Antibody Fv edits against UPF0235 protein HKL85_03185

The site on UPF0235 protein HKL85_03185, from Actinomycetota, posed a mixed chemical problem. A binder had to cover nonpolar side chains on strands and a helix, satisfy the backbone of a small glycine-serine loop, and accommodate charges of both signs nearby.

Target sequence: MHHEQITIGVHVHPGSRHPGVGGVHGSSLVVRVAPRAVDGAANEGVLLAIAQAFDLRRHEVNFMRVTRSREKVIQLRGDAAMLTKRFEELCGARD

Starting Fv: VH: QVQLQQPGAEVVKPGASVRLSCKASGYKFKVKMMNWVKQRPGQGLEWIGNINPKKGKTNHNEKFKSKATLTADTSSSTAYMQLSSLTSDDSAVYYCARSGRVNTGMDYWGQGTTLTVSS VL: DVQMTQSPASLSVSVGETVTITCRASENIDENLAWYQQKQGKSPQLLVYAADLLEAGVPSRFSGSGSGTQYSLKINSLQSEDFGSYYCQHAEGLKITFGSGTKLEIK

All structures and binding effects here, however plausible, were computed rather than measured. Numbering is sequential along each chain. Binder residues carry VH or VL, and residues without a chain label belong to the target. Each variant was made from the incumbent, the best design up to that point.

The first edit, VL Glu31Gly, removed a CDR-L1 side chain that lay against Arg65. Taken on its own, it was predicted to be about neutral for binding, and the starting design stayed. Glycine only grazed Arg65, which suggested that the original contact had contributed little.

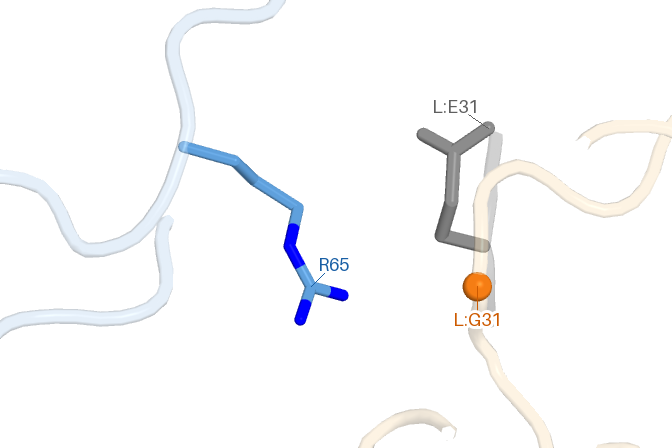
VL Glu31Gly beside target Arg65, with the old side chain in gray, the new one in orange and the target in blue. These views use one predicted model apiece and draw its polar contacts as dashes; the text follows the consensus of the predictions, so the two can differ.

VL Tyr49Arg replaced a framework tyrosine that rested on Thr7. With this variant, binding was expected to fall far below the incumbent's, and the edit was dropped. The arginine could not be placed with confidence. A flat ring probably suited this strand surface better than a flexible, charged chain.

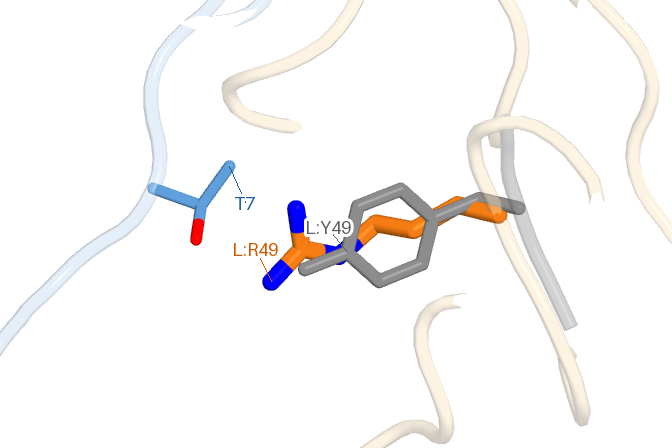
VL Tyr49Arg beside target Thr7.

VH Ser99Thr added a methyl group to a CDR-H3 residue that scarcely reached Ser27. The modelled complex bound more tightly than the incumbent, and the edit was carried forward. Threonine packed against Ser27, so the methyl likely filled a small gap by the target loop without sacrificing the hydroxyl.

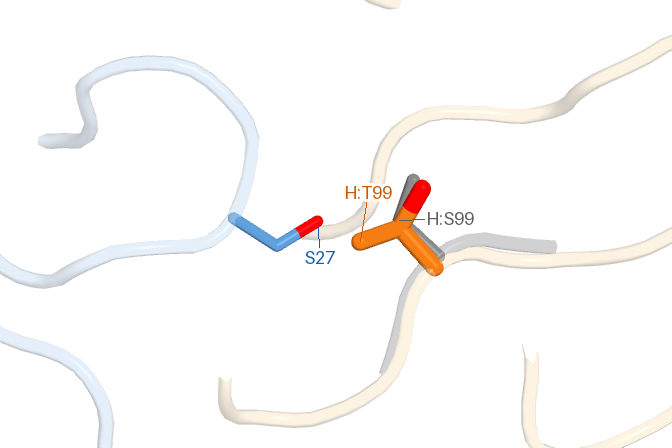
VH Ser99Thr beside target Ser27.

VH Met33Leu changed a CDR-H1 residue that lay on Gly26 and hydrogen bonded to Ser27 through its backbone. The predicted effect on binding was negligible, and methionine stayed. Leucine preserved both contacts, while VH Val102 picked up packing on Thr7. Either aliphatic side chain seemed able to cover the glycine.

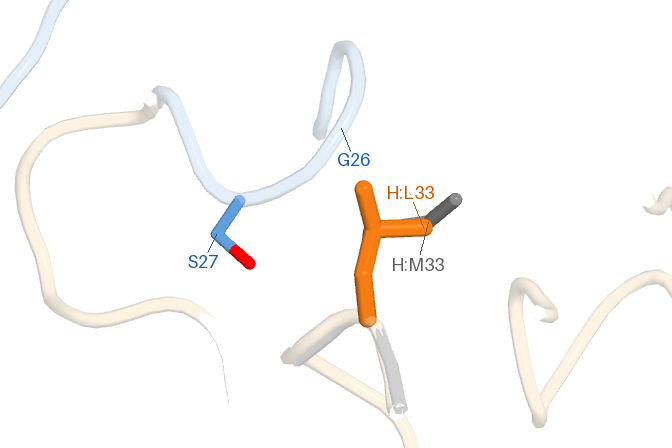
VH Met33Leu with target Gly26 and Ser27.

VH Asn52Gln lengthened a CDR-H2 amide that only brushed Val24. For this variant, the interface was computed to bind better, and it became the incumbent. Glutamine packed against Val24 and Gly26 and hydrogen bonded to the Gly26 backbone. Nearby, VH Lys54 gained bonds to the backbone of Cys91 and Ala93, and VH Lys55 to that of Val24. The longer reach probably helped by seating the side chain against the target.

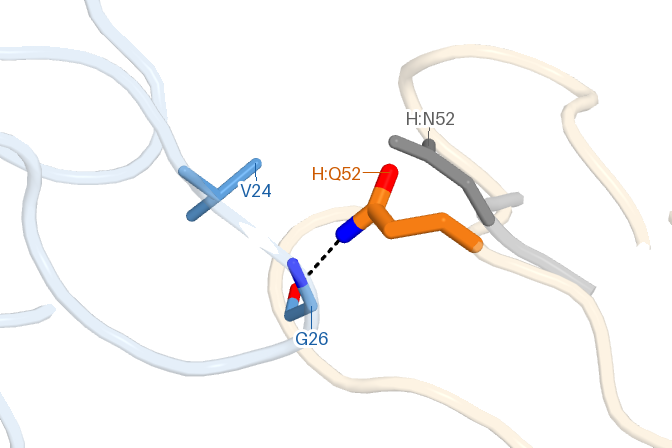
VH Asn52Gln with target Val24 and Gly26.

VH Arg101Leu altered a CDR-H3 residue that contacted Ile6, Ile8 and Phe87, hydrogen bonded to the Thr7 backbone, and paired backbone to backbone with Gly9. On its own, the edit was predicted to disfavor binding, and it was not kept. Leucine retained the Gly9 bond but otherwise packed only on Thr7. Although nonpolar, it was apparently too short to reach the hydrophobic residues that arginine's long chain had covered.

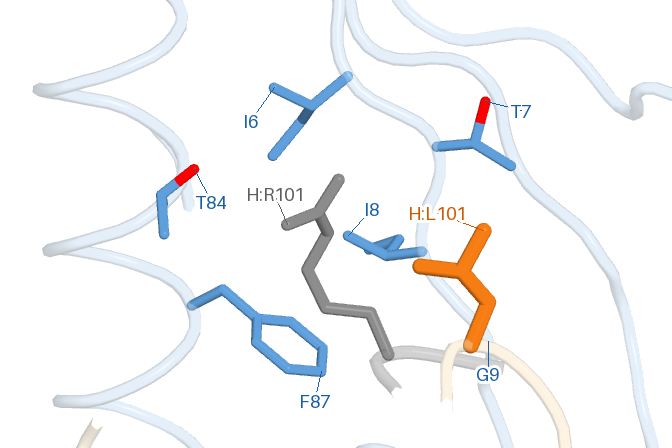
VH Arg101Leu with target Ile6, Thr7, Ile8, Gly9 and Phe87.

VH Val31Ala trimmed a CDR-H1 side chain that sat on Cys91 in the helix. Binding was expected to decrease sharply, so valine stayed. Alanine made only glancing contacts with Cys91 and its surroundings. VH Lys54 also lost its bond to the Cys91 backbone, and VH Lys55 its packing on Val24, suggesting that valine both filled space and steadied the neighboring CDR-H2.

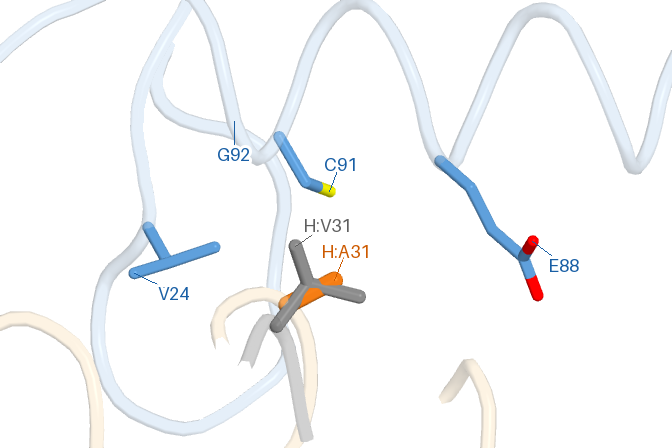
VH Val31Ala with target Val24, Glu88, Cys91 and Gly92.

VH Met33Leu/Asn103Asp combined the earlier edit over Gly26 with one in CDR-H3, where the asparagine hydrogen bonded to Ser28, Glu71 and the backbone of His25 and Ser27. The modelled complex bound far less tightly than the incumbent and was set aside. Leucine kept the methionine's contacts, but aspartate lost the hydrogen bonds and put a negative charge near Glu71, while VH Gln52 slipped off Val24. Since the leucine alone had been neutral, aspartate was the likely cause: it could not donate hydrogen bonds and would repel the glutamate.

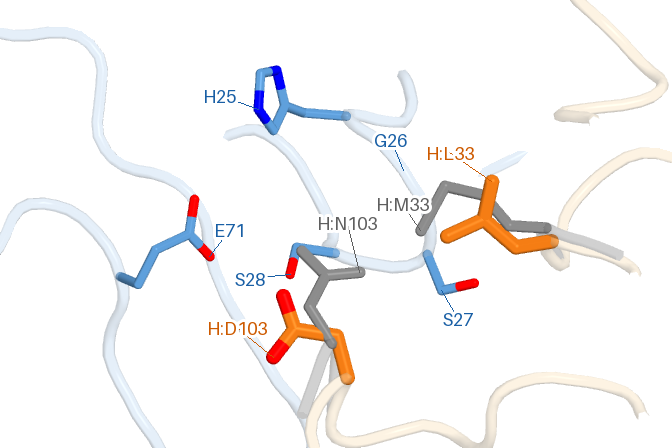
VH Met33Leu/Asn103Asp with target His25, Gly26, Ser27, Ser28 and Glu71.

VH Arg101Lys/VL Leu53Tyr exchanged the arginine spanning Ile6, Ile8 and Phe87, along with a CDR-L2 leucine that touched Met64. The prediction was strongly unfavorable, and neither edit was kept. Tyrosine packed on Met64, Arg65 and Val73 and bonded to the backbone of Met64 and Arg65. Lysine kept the Gly9 bond but packed only on Thr7, and VH Val102 lost Ile8. The resemblance to VH Arg101Leu suggested that charge alone could not replace arginine, though the tyrosine's share was not isolated.

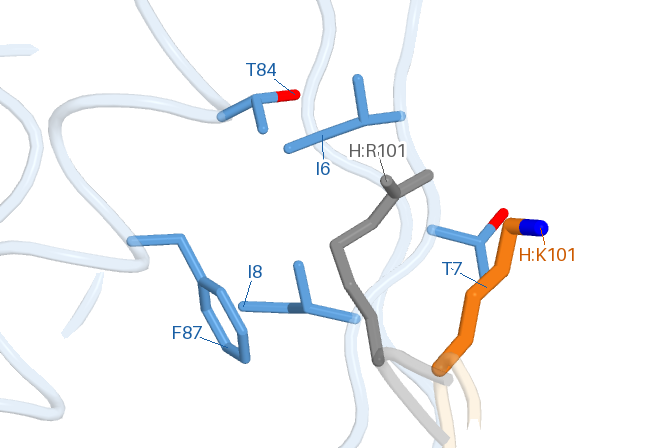
VH Arg101Lys with target Ile6, Thr7, Ile8 and Phe87.

VH Gln52Leu removed the amide that lay against Val24 and Gly26 and bonded to the Gly26 backbone. The interface was computed to bind about as well as before, and glutamine stayed. Leucine touched only Val24, and VH Lys55 lost its contacts with that residue. Packing on Val24, which glutamine and leucine shared and asparagine had lacked, therefore seemed more important than the hydrogen bonds.

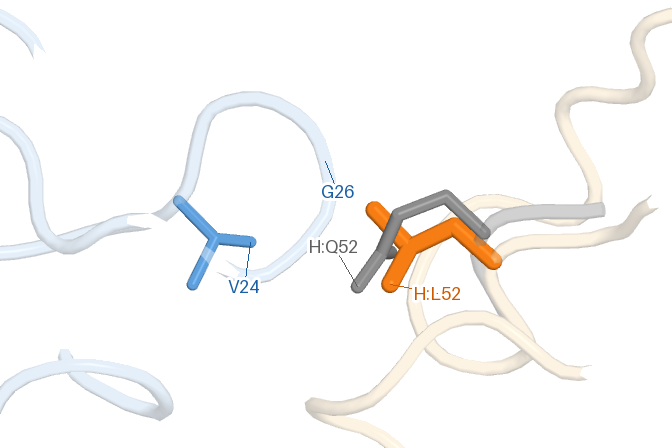
VH Gln52Leu with target Val24 and Gly26.

VL Asp30Phe put an aromatic ring at a CDR-L1 position with no lasting target contact. By itself, it was predicted to weaken binding and was discarded. Phenylalanine found no stable partner either, so the contacts did not explain the loss.

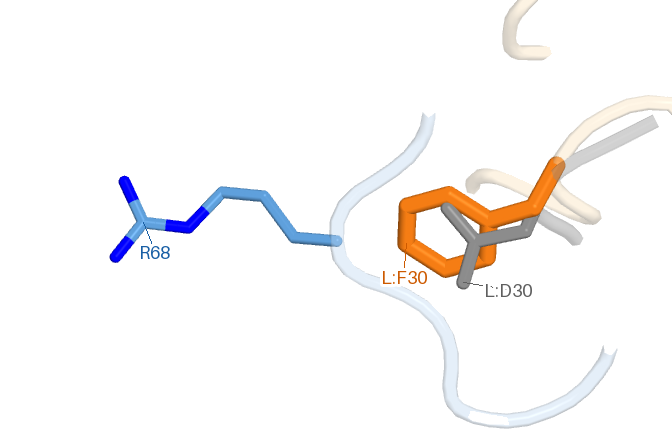
VL Asp30Phe with target Arg68.

VH Lys32Leu/VL Asn32Phe replaced a CDR-H1 lysine that skimmed Ser27 and Phe87 and a CDR-L1 asparagine with no consistent contact. Binding was expected to increase, and this variant became the incumbent. Leucine settled on Ser27, and phenylalanine on Ser69 and Glu71. The VH Lys28 backbone gained a bond to Glu88 and VL Glu31 formed a salt bridge with Arg65, while VH Arg101 lost its bond to Thr7. Added packing from poorly engaged positions plausibly explained the gain, but neither edit could be credited alone.

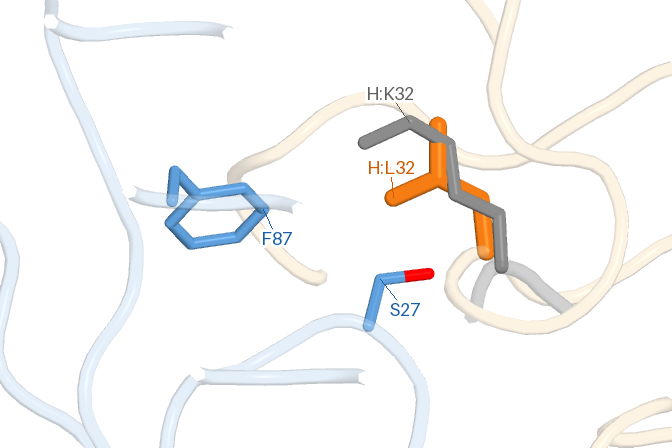
VH Lys32Leu with target Ser27 and Phe87.

VH Met33Tyr/Arg101Asn enlarged the residue at Gly26 and Ser27 and shortened the one contacting Ile8, Gly9 and Phe87. The modelled complex bound much less tightly, and the incumbent stood. Tyrosine still covered Gly26 but lost the Ser27 bond, and asparagine retained only Phe87. Contacts from VH Lys28 to Glu88 and VH Leu32 to Ser27 also suffered, as did the VH Gln52 bond to Gly26. The disturbance appeared to spread across the VH loops, and either edit could have contributed.

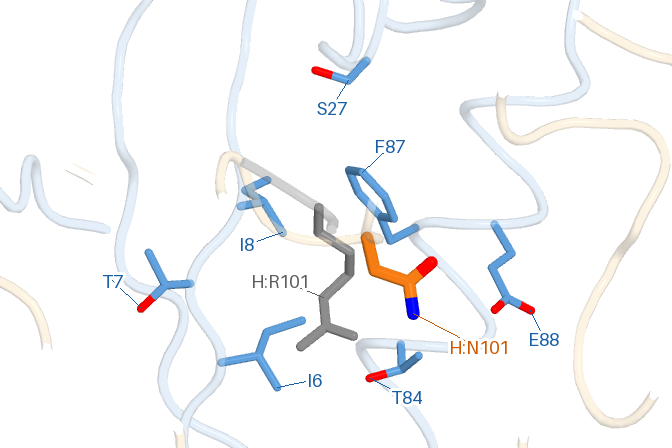
VH Arg101Asn with target Ile6, Thr7, Ile8 and Phe87.

VH Lys28Ala/Val102Ser changed a CDR-H1 residue that met Glu88 through packing and a backbone bond, and a CDR-H3 valine lying on Thr7, Ile8 and Val73. The prediction showed essentially no effect, and the pair was not adopted. Alanine kept the Glu88 contacts, whereas serine hardly touched the strands. VH Thr99, VH Arg101 and VH Asn103 gained contacts with Ser27, Thr84 and Ser28, respectively, while VH Gln52 lost Val24 and VH Lys54 lost its hydrogen bonds. These shifts may have offset one another.

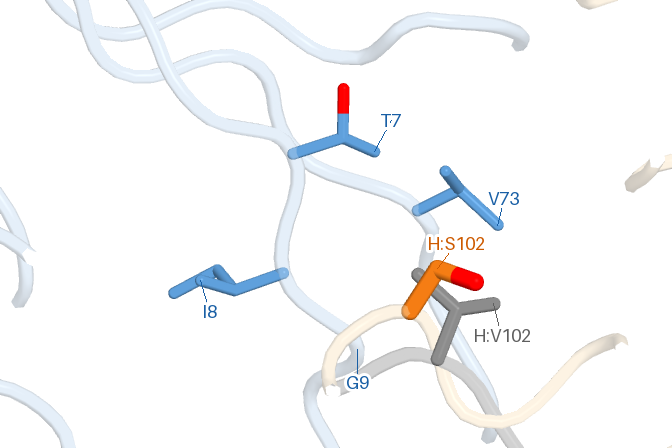
VH Val102Ser with target Thr7, Ile8, Gly9 and Val73.

VH Val102Asn/Asn103Leu replaced the same strand-facing valine and the asparagine bonded to His25, Ser27, Ser28 and Glu71. For this variant, the interface was predicted to bind worse, and the incumbent remained. VH Asn102 packed only on Thr7, and VH Leu103 lay on Gly9 and Glu71 without hydrogen bonds, although VH Thr99 gained a backbone bond to Ser27. Because a polar residue had been tolerated at VH position 102, the lost hydrogen bonds were the likelier cause.

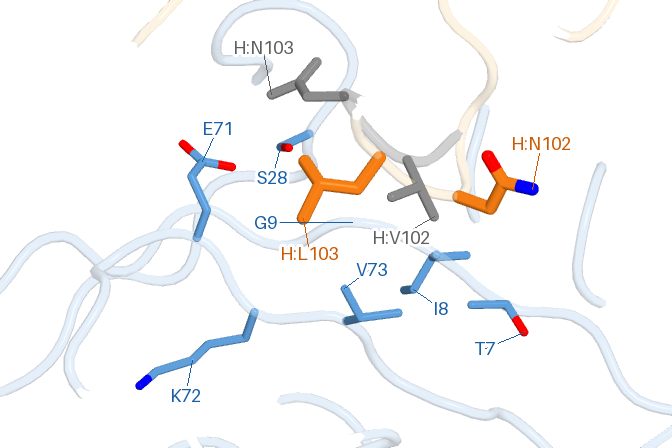
VH Val102Asn/Asn103Leu with target Thr7, Ile8, Gly9, Ser28, Glu71 and Val73.

VL Glu31Thr removed the carboxylate that now formed a salt bridge with Arg65. Taken alone, it was computed to be roughly neutral, and glutamate stayed. Threonine made only faint contact with Arg65. As with glycine here, the charge seemed dispensable, perhaps because VL Asp52 also paired with that arginine.

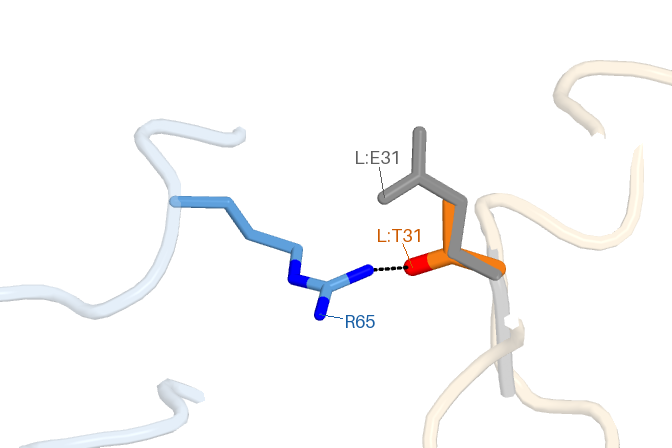
VL Glu31Thr beside target Arg65.

VH Lys28Ala, this time alone, shortened the lysine next to Glu88. Binding was expected to stay about level, and the incumbent was retained. Alanine preserved both the packing and the backbone hydrogen bond, so the contact apparently needed neither lysine's length nor its charge.

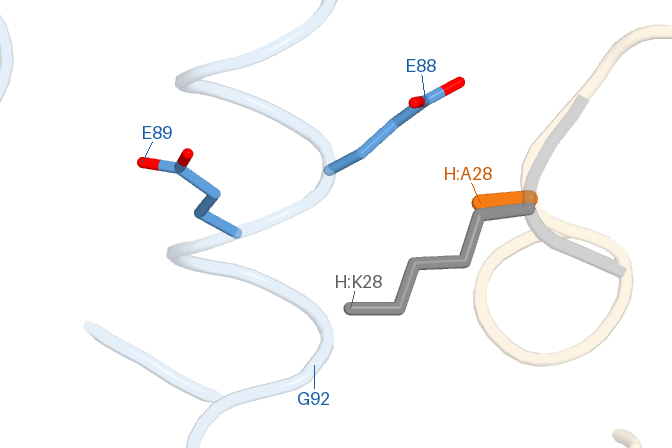
VH Lys28Ala with target Glu88, Glu89 and Gly92.

The best design overall carried VH Lys32Leu/Asn52Gln/Ser99Thr and VL Asn32Phe. It was predicted to bind far better than the start, with a confidently modelled interface.

Final Fv: VH: QVQLQQPGAEVVKPGASVRLSCKASGYKFKVLMMNWVKQRPGQGLEWIGNIQPKKGKTNHNEKFKSKATLTADTSSSTAYMQLSSLTSDDSAVYYCARTGRVNTGMDYWGQGTTLTVSS VL: DVQMTQSPASLSVSVGETVTITCRASENIDEFLAWYQQKQGKSPQLLVYAADLLEAGVPSRFSGSGSGTQYSLKINSLQSEDFGSYYCQHAEGLKITFGSGTKLEIK

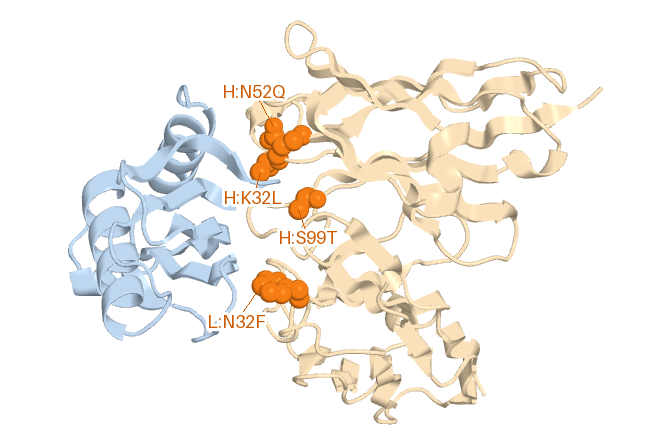
The whole final complex, with the target in pale blue, the binder in pale orange and side chains that differ from the start as orange spheres.

The predictions favored a binder anchored by VH Val31 against Cys91, VH Arg101 stretched across Ile8 and Phe87, and a neutral hydrogen-bonding amide, VH Asn103, between the target loop and Glu71. Around these, they favored close packing from Val24 to Ser27, with threonine at VH 99, glutamine or leucine at VH 52, and methionine or leucine at VH 33. Leucine at VH 32 and phenylalanine at VL 32 helped as a pair, and tyrosine suited VL 49 over Thr7.

The charges at VH 28 and VL 31 mattered little to predicted binding. The changes to avoid were shrinking VH Val31, replacing VH Arg101 with a shorter residue, making VH Asn103 acidic or nonpolar, and placing arginine at VL 49 or phenylalanine at VL 30.